Side-chain changes in a minibinder against a PEP-CTERM motif-containing protein

The target is a PEP-CTERM motif-containing protein from Pseudomonadota.

Target sequence: MHRTKLLLLVPMLVGYMSSASAVGPGYLGNLSGNTYSIGHTFSALAHDSPFVDTYIFDIAPQSVTVGTTVTINLDMPFFPRPQFELLNMSIKFTDATGATIYDTDNQSNAADYTLAVSATLPAALGYKFVVAGDVTGNLGGSYGGVLQALPVPEPETHTMVLAGLCLIGTIWRRCKNAAWA

Starting binder sequence: DDDDTETLAKRKIKSKDGKIEIEVESFKKGGNYYVEIELKYDGEVYKKTAKLPSKQQSEMIQKSFADNFAKLLAQ

A model of the two together, with the target as the first chain:
Amino acid sequence: MHRTKLLLLVPMLVGYMSSASAVGPGYLGNLSGNTYSIGHTFSALAHDSPFVDTYIFDIAPQSVTVGTTVTINLDMPFFPRPQFELLNMSIKFTDATGATIYDTDNQSNAADYTLAVSATLPAALGYKFVVAGDVTGNLGGSYGGVLQALPVPEPETHTMVLAGLCLIGTIWRRCKNAAWA
Amino acid sequence: DDDDTETLAKRKIKSKDGKIEIEVESFKKGGNYYVEIELKYDGEVYKKTAKLPSKQQSEMIQKSFADNFAKLLAQ
Repeated sequence: MHRTKLLLLVPMLVGYMSSASAVGPGYLGNLSGNTYSIGHTFSALAHDSPFVDTYIFDIAPQSVTVGTTVTINLDMPFFPRPQFELLNMSIKFTDATGATIYDTDNQSNAADYTLAVSATLPAALGYKFVVAGDVTGNLGGSYGGVLQALPVPEPETHTMVLAGLCLIGTIWRRCKNAAWA
Repeated sequence: DDDDTETLAKRKIKSKDGKIEIEVESFKKGGNYYVEIELKYDGEVYKKTAKLPSKQQSEMIQKSFADNFAKLLAQ
């Protein structure tokens, strides 16, 4: 019964509704063909502290990868002034070492609450999505976001290699036939 | 249209001592998608809304905020 495979959908749907959480910083596994809800909410203990959150992921096969963050800053105008706020936000995609930066976006001003980066990433392990900023709210701060990767065809370089191998194969047969002579 | 607001997801979270209430809502209005956080503190209510490019982002970001505020306020 091919429709009996809906059992995987039903348990995942129930688990998703009852116990599933957005993922925090850490290893996400293979991102290709998947979409993750990400985020971090900081407590008052983080007030006046910088943060760096790293989401690590693999790409297989090559994919167009998109990362977004949204910060919703809440400020109540009375004493003591309760506030959730993140400022100086930045996001980026890097390779496993952090040495190659594929895309970056930075908060240009306090009203700029949405950041987005994208990159076509070849198949490899250990890519990073890095979210950094300052926790400026006296109750803490919060961001939410999405990490997604959609598989895409490989570059023309592999097509050229295959075409070259076909040409070499043809020449190889001609050379072998001449040696018989 | 004024009546085209459609709630996609909503969750209310209270602190243990009842001093803080957070409500996180994903909704569609006027062909656009939003996430909104409402903070209730000491009888006062404040809210902020962010516009998002898709239904998927609105729902997933709502879930991120809701889950993480629930973890924070359970402490």

Every structure and outcome here comes from a model's prediction, and none from an experiment.

The first trial makes Leu73Phe near the end of the binder's helix, and the change is predicted to be helpful. Leu73 has no consistent partner on the target, whereas the phenylalanine reaches target Phe84. The larger ring probably extends the hydrophobic interface at its edge. Elsewhere, binder Ile20 picks up target Leu139 and the binder's strands trade contacts along the target's Leu74 to Phe78 loop. This variant becomes the parent, the design on which further changes are made.

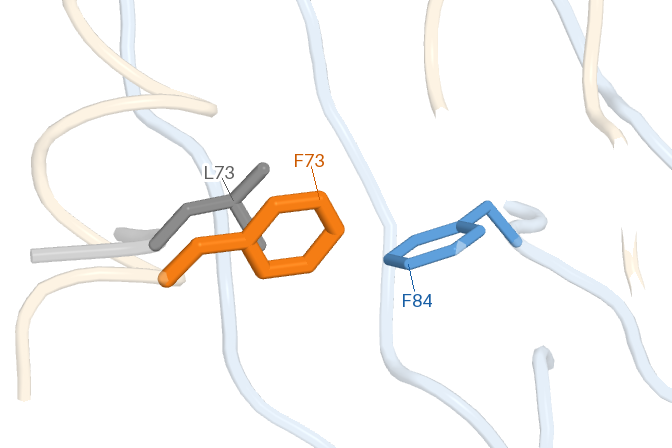
Leu73Phe beside target Phe84, with the old side chain in gray, the new one in orange and the target in blue. Here and below, any dashes link polar atoms that lie close in one sampled model; the discussion ignores those that don't recur across predictions.

Thr49Ile, in the binder's fourth strand, ranks about level with the parent. The threonine makes no steady contact, and the isoleucine only grazes target Tyr113. Extra hydrophobic surface seems to earn little where it has almost nothing to cover, and Thr49 stays.

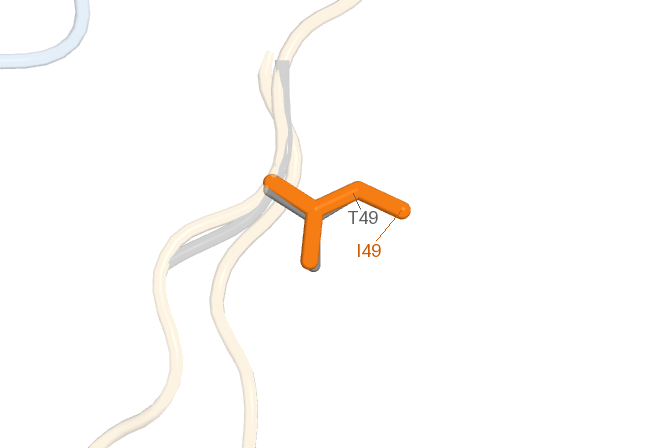
Thr49Ile, with no target residue near enough to be drawn.

With Phe69Leu, in the helix, predicted affinity decreases sharply. Phe69 lies against target Thr41, Phe84 and Ser142, and leucine keeps only Phe84. Binder Ile20, Ile37 and Tyr41 also lose contacts, although Tyr41 finds target Phe79. Leucine is hydrophobic too, so what is missing is probably the reach and flat face of the ring. The parent keeps Phe69.

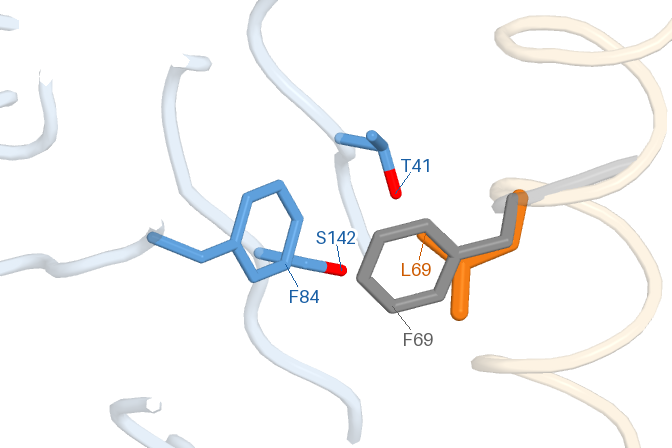
Phe69Leu with target Thr41, Phe84 and Ser142.

Ile61Arg, earlier in the helix, is predicted to bind far worse. Ile61 rests on a patch of target strands formed by Val70, Gly144, Gly145 and Val146. With arginine there, the model cannot place the binder reliably, so there are no new contacts to interpret. Valines and glycines offer no countercharge, and a long, charged side chain is presumably hard to bury against them. The change is dropped.

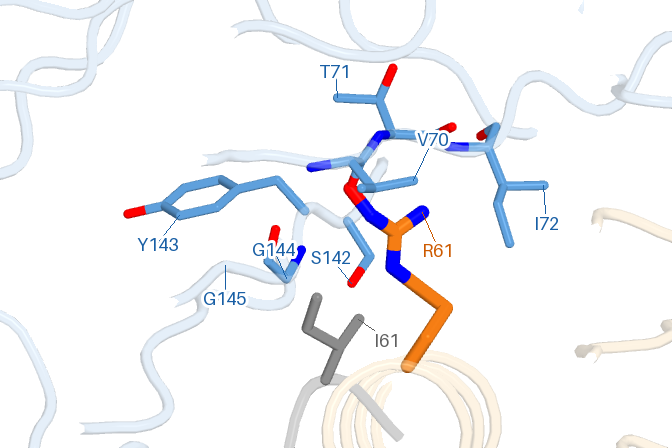
Ile61Arg with target Val70 to Ile72 and Ser142 to Gly145.

One helical turn along, Phe65Val also ranks far lower than the parent. The ring of Phe65 spreads across target Val70, Ile72, Ser142, Tyr143 and Gly144, while the valine variant has no dependable binding arrangement. A glycine in a sheet leaves a shallow hollow that an aromatic ring can cover, and valine is likely too short to do that job.

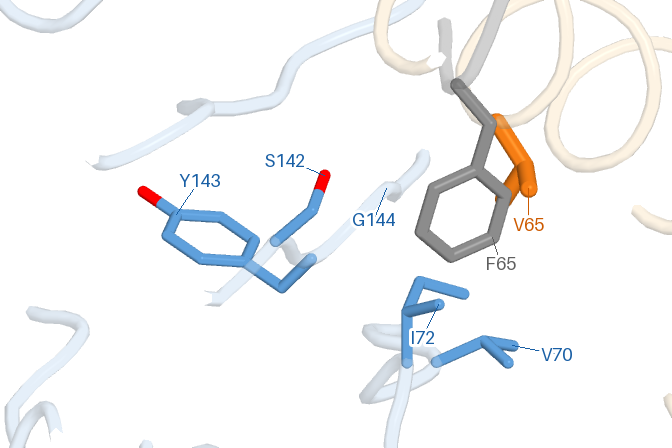
Phe65Val with target Val70, Ile72, Ser142, Tyr143 and Gly144.

Lys48Gln, in the fourth strand, is predicted to be harmless but brings no gain. The lysine lies along target Ile72 and Leu74. Glutamine instead hydrogen bonds to the backbone of target Thr71 and Asn73 and touches Tyr113, while binder Gln56 and Gln57 gain hydrogen bonds to target Gln148 and Thr68. Such bonds replace ones to water, and here they may only offset the lost nonpolar contact. Lys48 is retained.

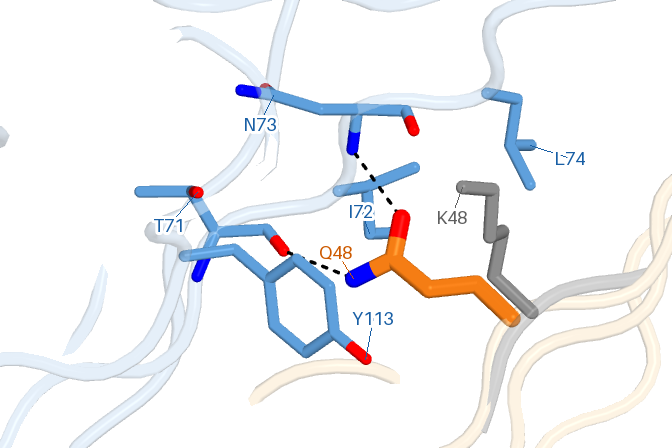
Lys48Gln with target Thr71, Ile72, Asn73, Leu74 and Tyr113.

Phe73Pro makes the design much less likely to bind, by the model. The contact with target Phe84 disappears, proline finds no replacement, and the binder shifts on the target, with its Ile20 and Ile37 losing target Leu139 and Leu74. Proline lacks both the aromatic ring and the backbone amide hydrogen that a helix uses, so it may unsettle the end of the helix as well. Phe73 stays.

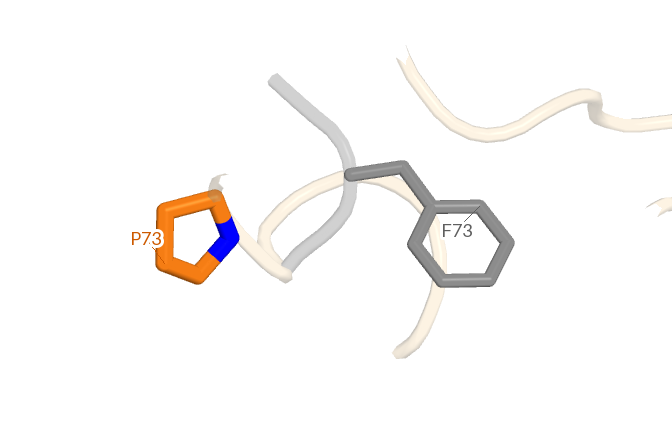
Phe73Pro, with the old binder laid onto the new pose and no target residue near enough to be drawn.

Asn68Val, also in the helix, is predicted to be very harmful. In the parent, Asn68 only brushes target Gly39, His40 and Thr41, yet the valine variant cannot be positioned with any confidence. Those light contacts do not explain so large an effect. In the starting design the asparagine hydrogen bonds to the backbone of target Gly39, which a valine side chain cannot do, and valine is also a poor helix former. Either could contribute, and the change is discarded.

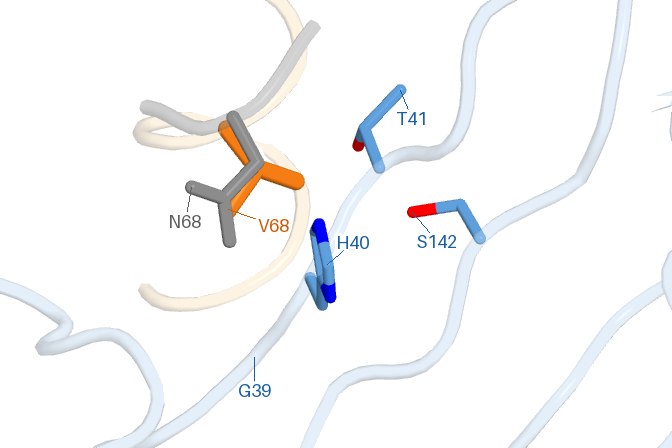
Asn68Val with target Gly39, His40, Thr41 and Ser142.

The next trial is Phe65Ala, and predicted affinity decreases steeply. As with valine, the model finds no trustworthy placement for the binder. Alanine is very comfortable in a helix, so the likelier cause is the loss of the ring that covers target Val70, Ile72 and Ser142 to Gly144.

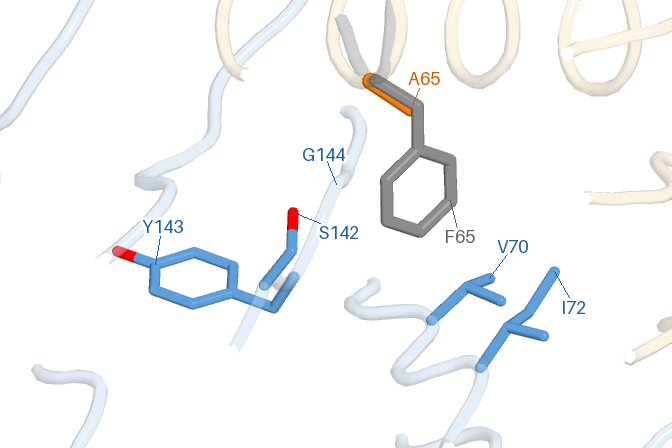
Phe65Ala laid onto the parent's pose, with target Val70, Ile72, Ser142, Tyr143 and Gly144.

Phe65Ile is likewise predicted to bind far worse. This time the binder can be placed, but of the ring's partners the isoleucine retains only target Ile72. Taken with valine and alanine, this suggests that a smaller aliphatic side chain cannot span the patch, however hydrophobic it is. Phe65 remains in the parent.

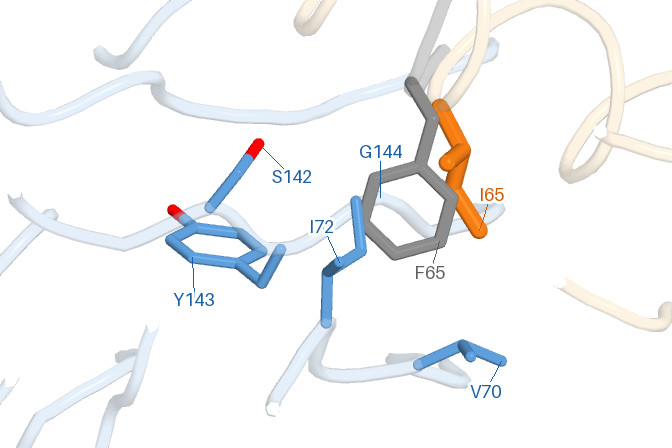
Phe65Ile with target Val70, Ile72, Ser142, Tyr143 and Gly144.

Ser64Gly, in the middle of the helix, ranks higher than the parent. The serine hydrogen bonds to the backbone of target Ile38, whereas glycine makes only glancing contact with target Ala22 and Ser37. Binder Tyr41 gains target Met76 and Pro80, while binder Met60 and Ile61 lose target Val146 and Gly144, respectively. The contacts do not readily explain the gain, particularly as glycine usually destabilizes a helix. Removing the side chain may let the helix settle more comfortably against the target's strands. Gly64 joins Phe73 in the new parent.

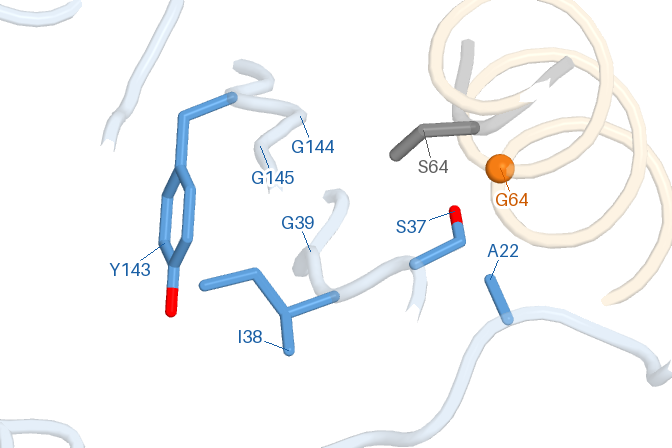
Ser64Gly with target Ala22, Ser37 to Gly39 and Tyr143 to Gly145.

On that background, Ile61Thr increases predicted affinity. In the parent, the isoleucine now touches target Gly145 and Val146, and threonine sits against Val70 and Gly144 instead. Further along the helix, binder Lys63 gains target Ser21 and Ser37, and binder Asp67 gains target Ala22. Threonine keeps the branched shape of isoleucine in a smaller volume. Together with the arginine result, that suggests a tight space suited to a compact, uncharged residue. Thr61 is carried forward.

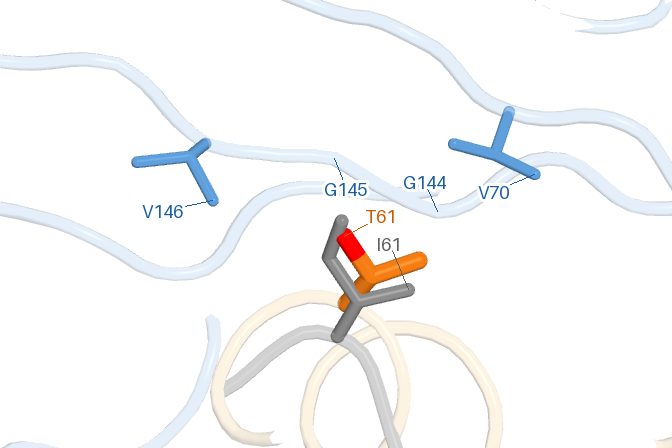
Ile61Thr with target Val70, Gly144, Gly145 and Val146.

Phe69Asn is predicted to bind worse than this new parent. Asparagine preserves both the backbone hydrogen bond and the side-chain contact with target Thr41, and it hydrogen bonds to target Ser142, but it no longer reaches Phe84. Binder Ile37 and Tyr46 also lose target Leu74. The polar bond appears to repay only part of what the ring provides, and the change is not kept.

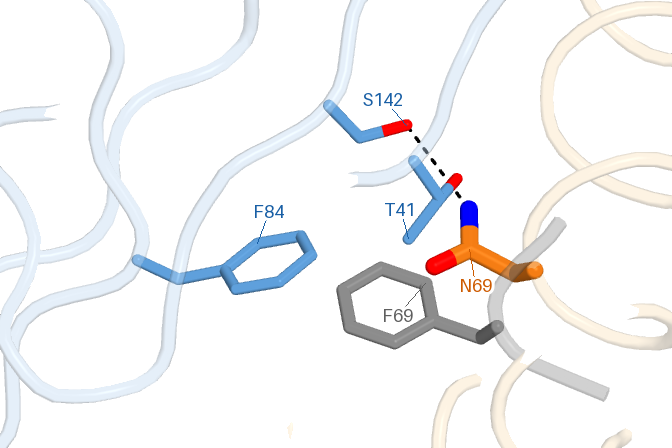
Phe69Asn with target Thr41, Phe84 and Ser142.

Tyr46Glu, in the fourth strand, leaves predicted affinity about where it was. The tyrosine lies against target Leu74, Asp75 and Met76, and glutamate holds on to Asp75 and Met76. Nearby, binder Tyr41 exchanges target Pro80 and Pro82 for Phe79 and Gln83. This target loop seems adaptable enough to tolerate even an acid beside its Asp75, but with nothing gained the parent keeps Tyr46.

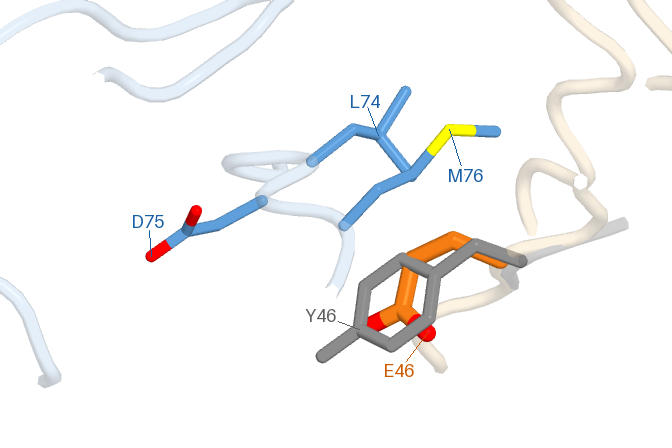
Tyr46Glu with target Leu74, Asp75 and Met76.

Phe69His ranks far lower. Histidine still touches target Thr41, but loses the backbone hydrogen bond to it and the contacts with target Phe84 and Ser142. Binder Ile20, Ile37 and Leu39 lose hydrophobic contacts too. An aromatic ring alone is apparently not enough, perhaps because imidazole is smaller and more polar than phenyl.

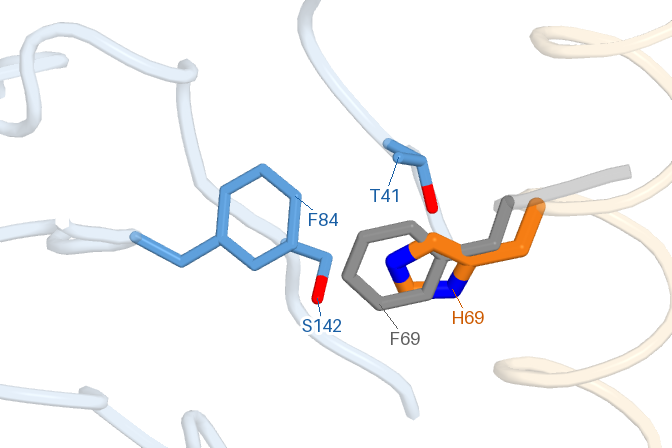
Phe69His with target Thr41, Phe84 and Ser142.

Phe69Leu, now tried alongside Thr61 and Gly64, is again predicted to be very harmful. Here leucine keeps the backbone hydrogen bond to target Thr41 and touches both Thr41 and Phe84, but it misses Ser142, and binder Ile37 and Leu39 lose target Leu74 and Phe84. Every replacement that loses target Ser142 ranks far lower, while asparagine, which still engages it, costs less. Spanning the whole site may therefore be what sets phenylalanine apart, and Phe69 stays.

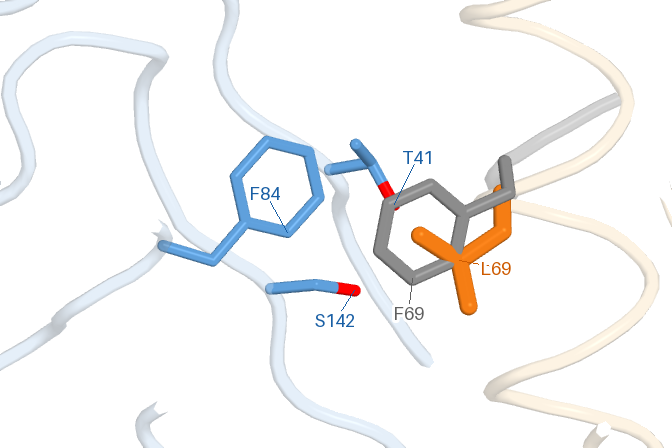
Phe69Leu with target Thr41, Phe84 and Ser142.

The best design overall combines Leu73Phe, Ser64Gly and Ile61Thr. It is predicted to bind far better than the starting design, and its interface is modelled with confidence.

Final binder sequence: DDDDTETLAKRKIKSKDGKIEIEVESFKKGGNYYVEIELKYDGEVYKKTAKLPSKQQSEMTQKGFADNFAKLFAQ

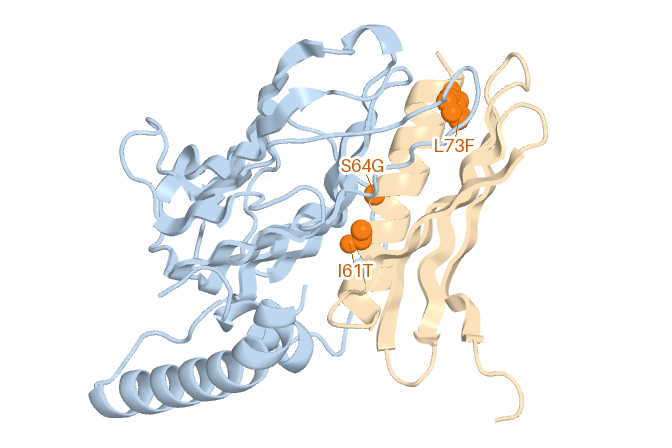
The whole final complex, with the target in pale blue, the binder in pale orange and the changes Ile61Thr, Ser64Gly and Leu73Phe as orange spheres.

For this target, the predictions favor a helix laid against the target's strands, with phenylalanine at binder positions 65 and 69. Phe65 covers the patch around target Val70, Ile72 and Gly144, and Phe69 bridges target Thr41, Phe84 and Ser142. Small residues are preferred beside them, with glycine at binder position 64 and, at least in its company, threonine at 61. Binder Asn68 is worth keeping and hydrogen bonds to the backbone of target Gly39 in the final model. Phenylalanine is also favored at binder position 73, although its contact with target Phe84 does not persist in that model.

On the binder's strands, Ile37, Leu39 and Tyr41 meet the target's largely hydrophobic loop from Ile72 to Phe84, and in the helix Met60 lies along target Thr35 to Ser37, though none of these is tested by a change. Binder positions 46, 48 and 49 each accept the one substitution tried, without benefit. What the predictions argue against is a smaller aliphatic residue at 65, leucine or a polar substitute at 69, a long charged side chain at 61, valine at 68 and proline at 73.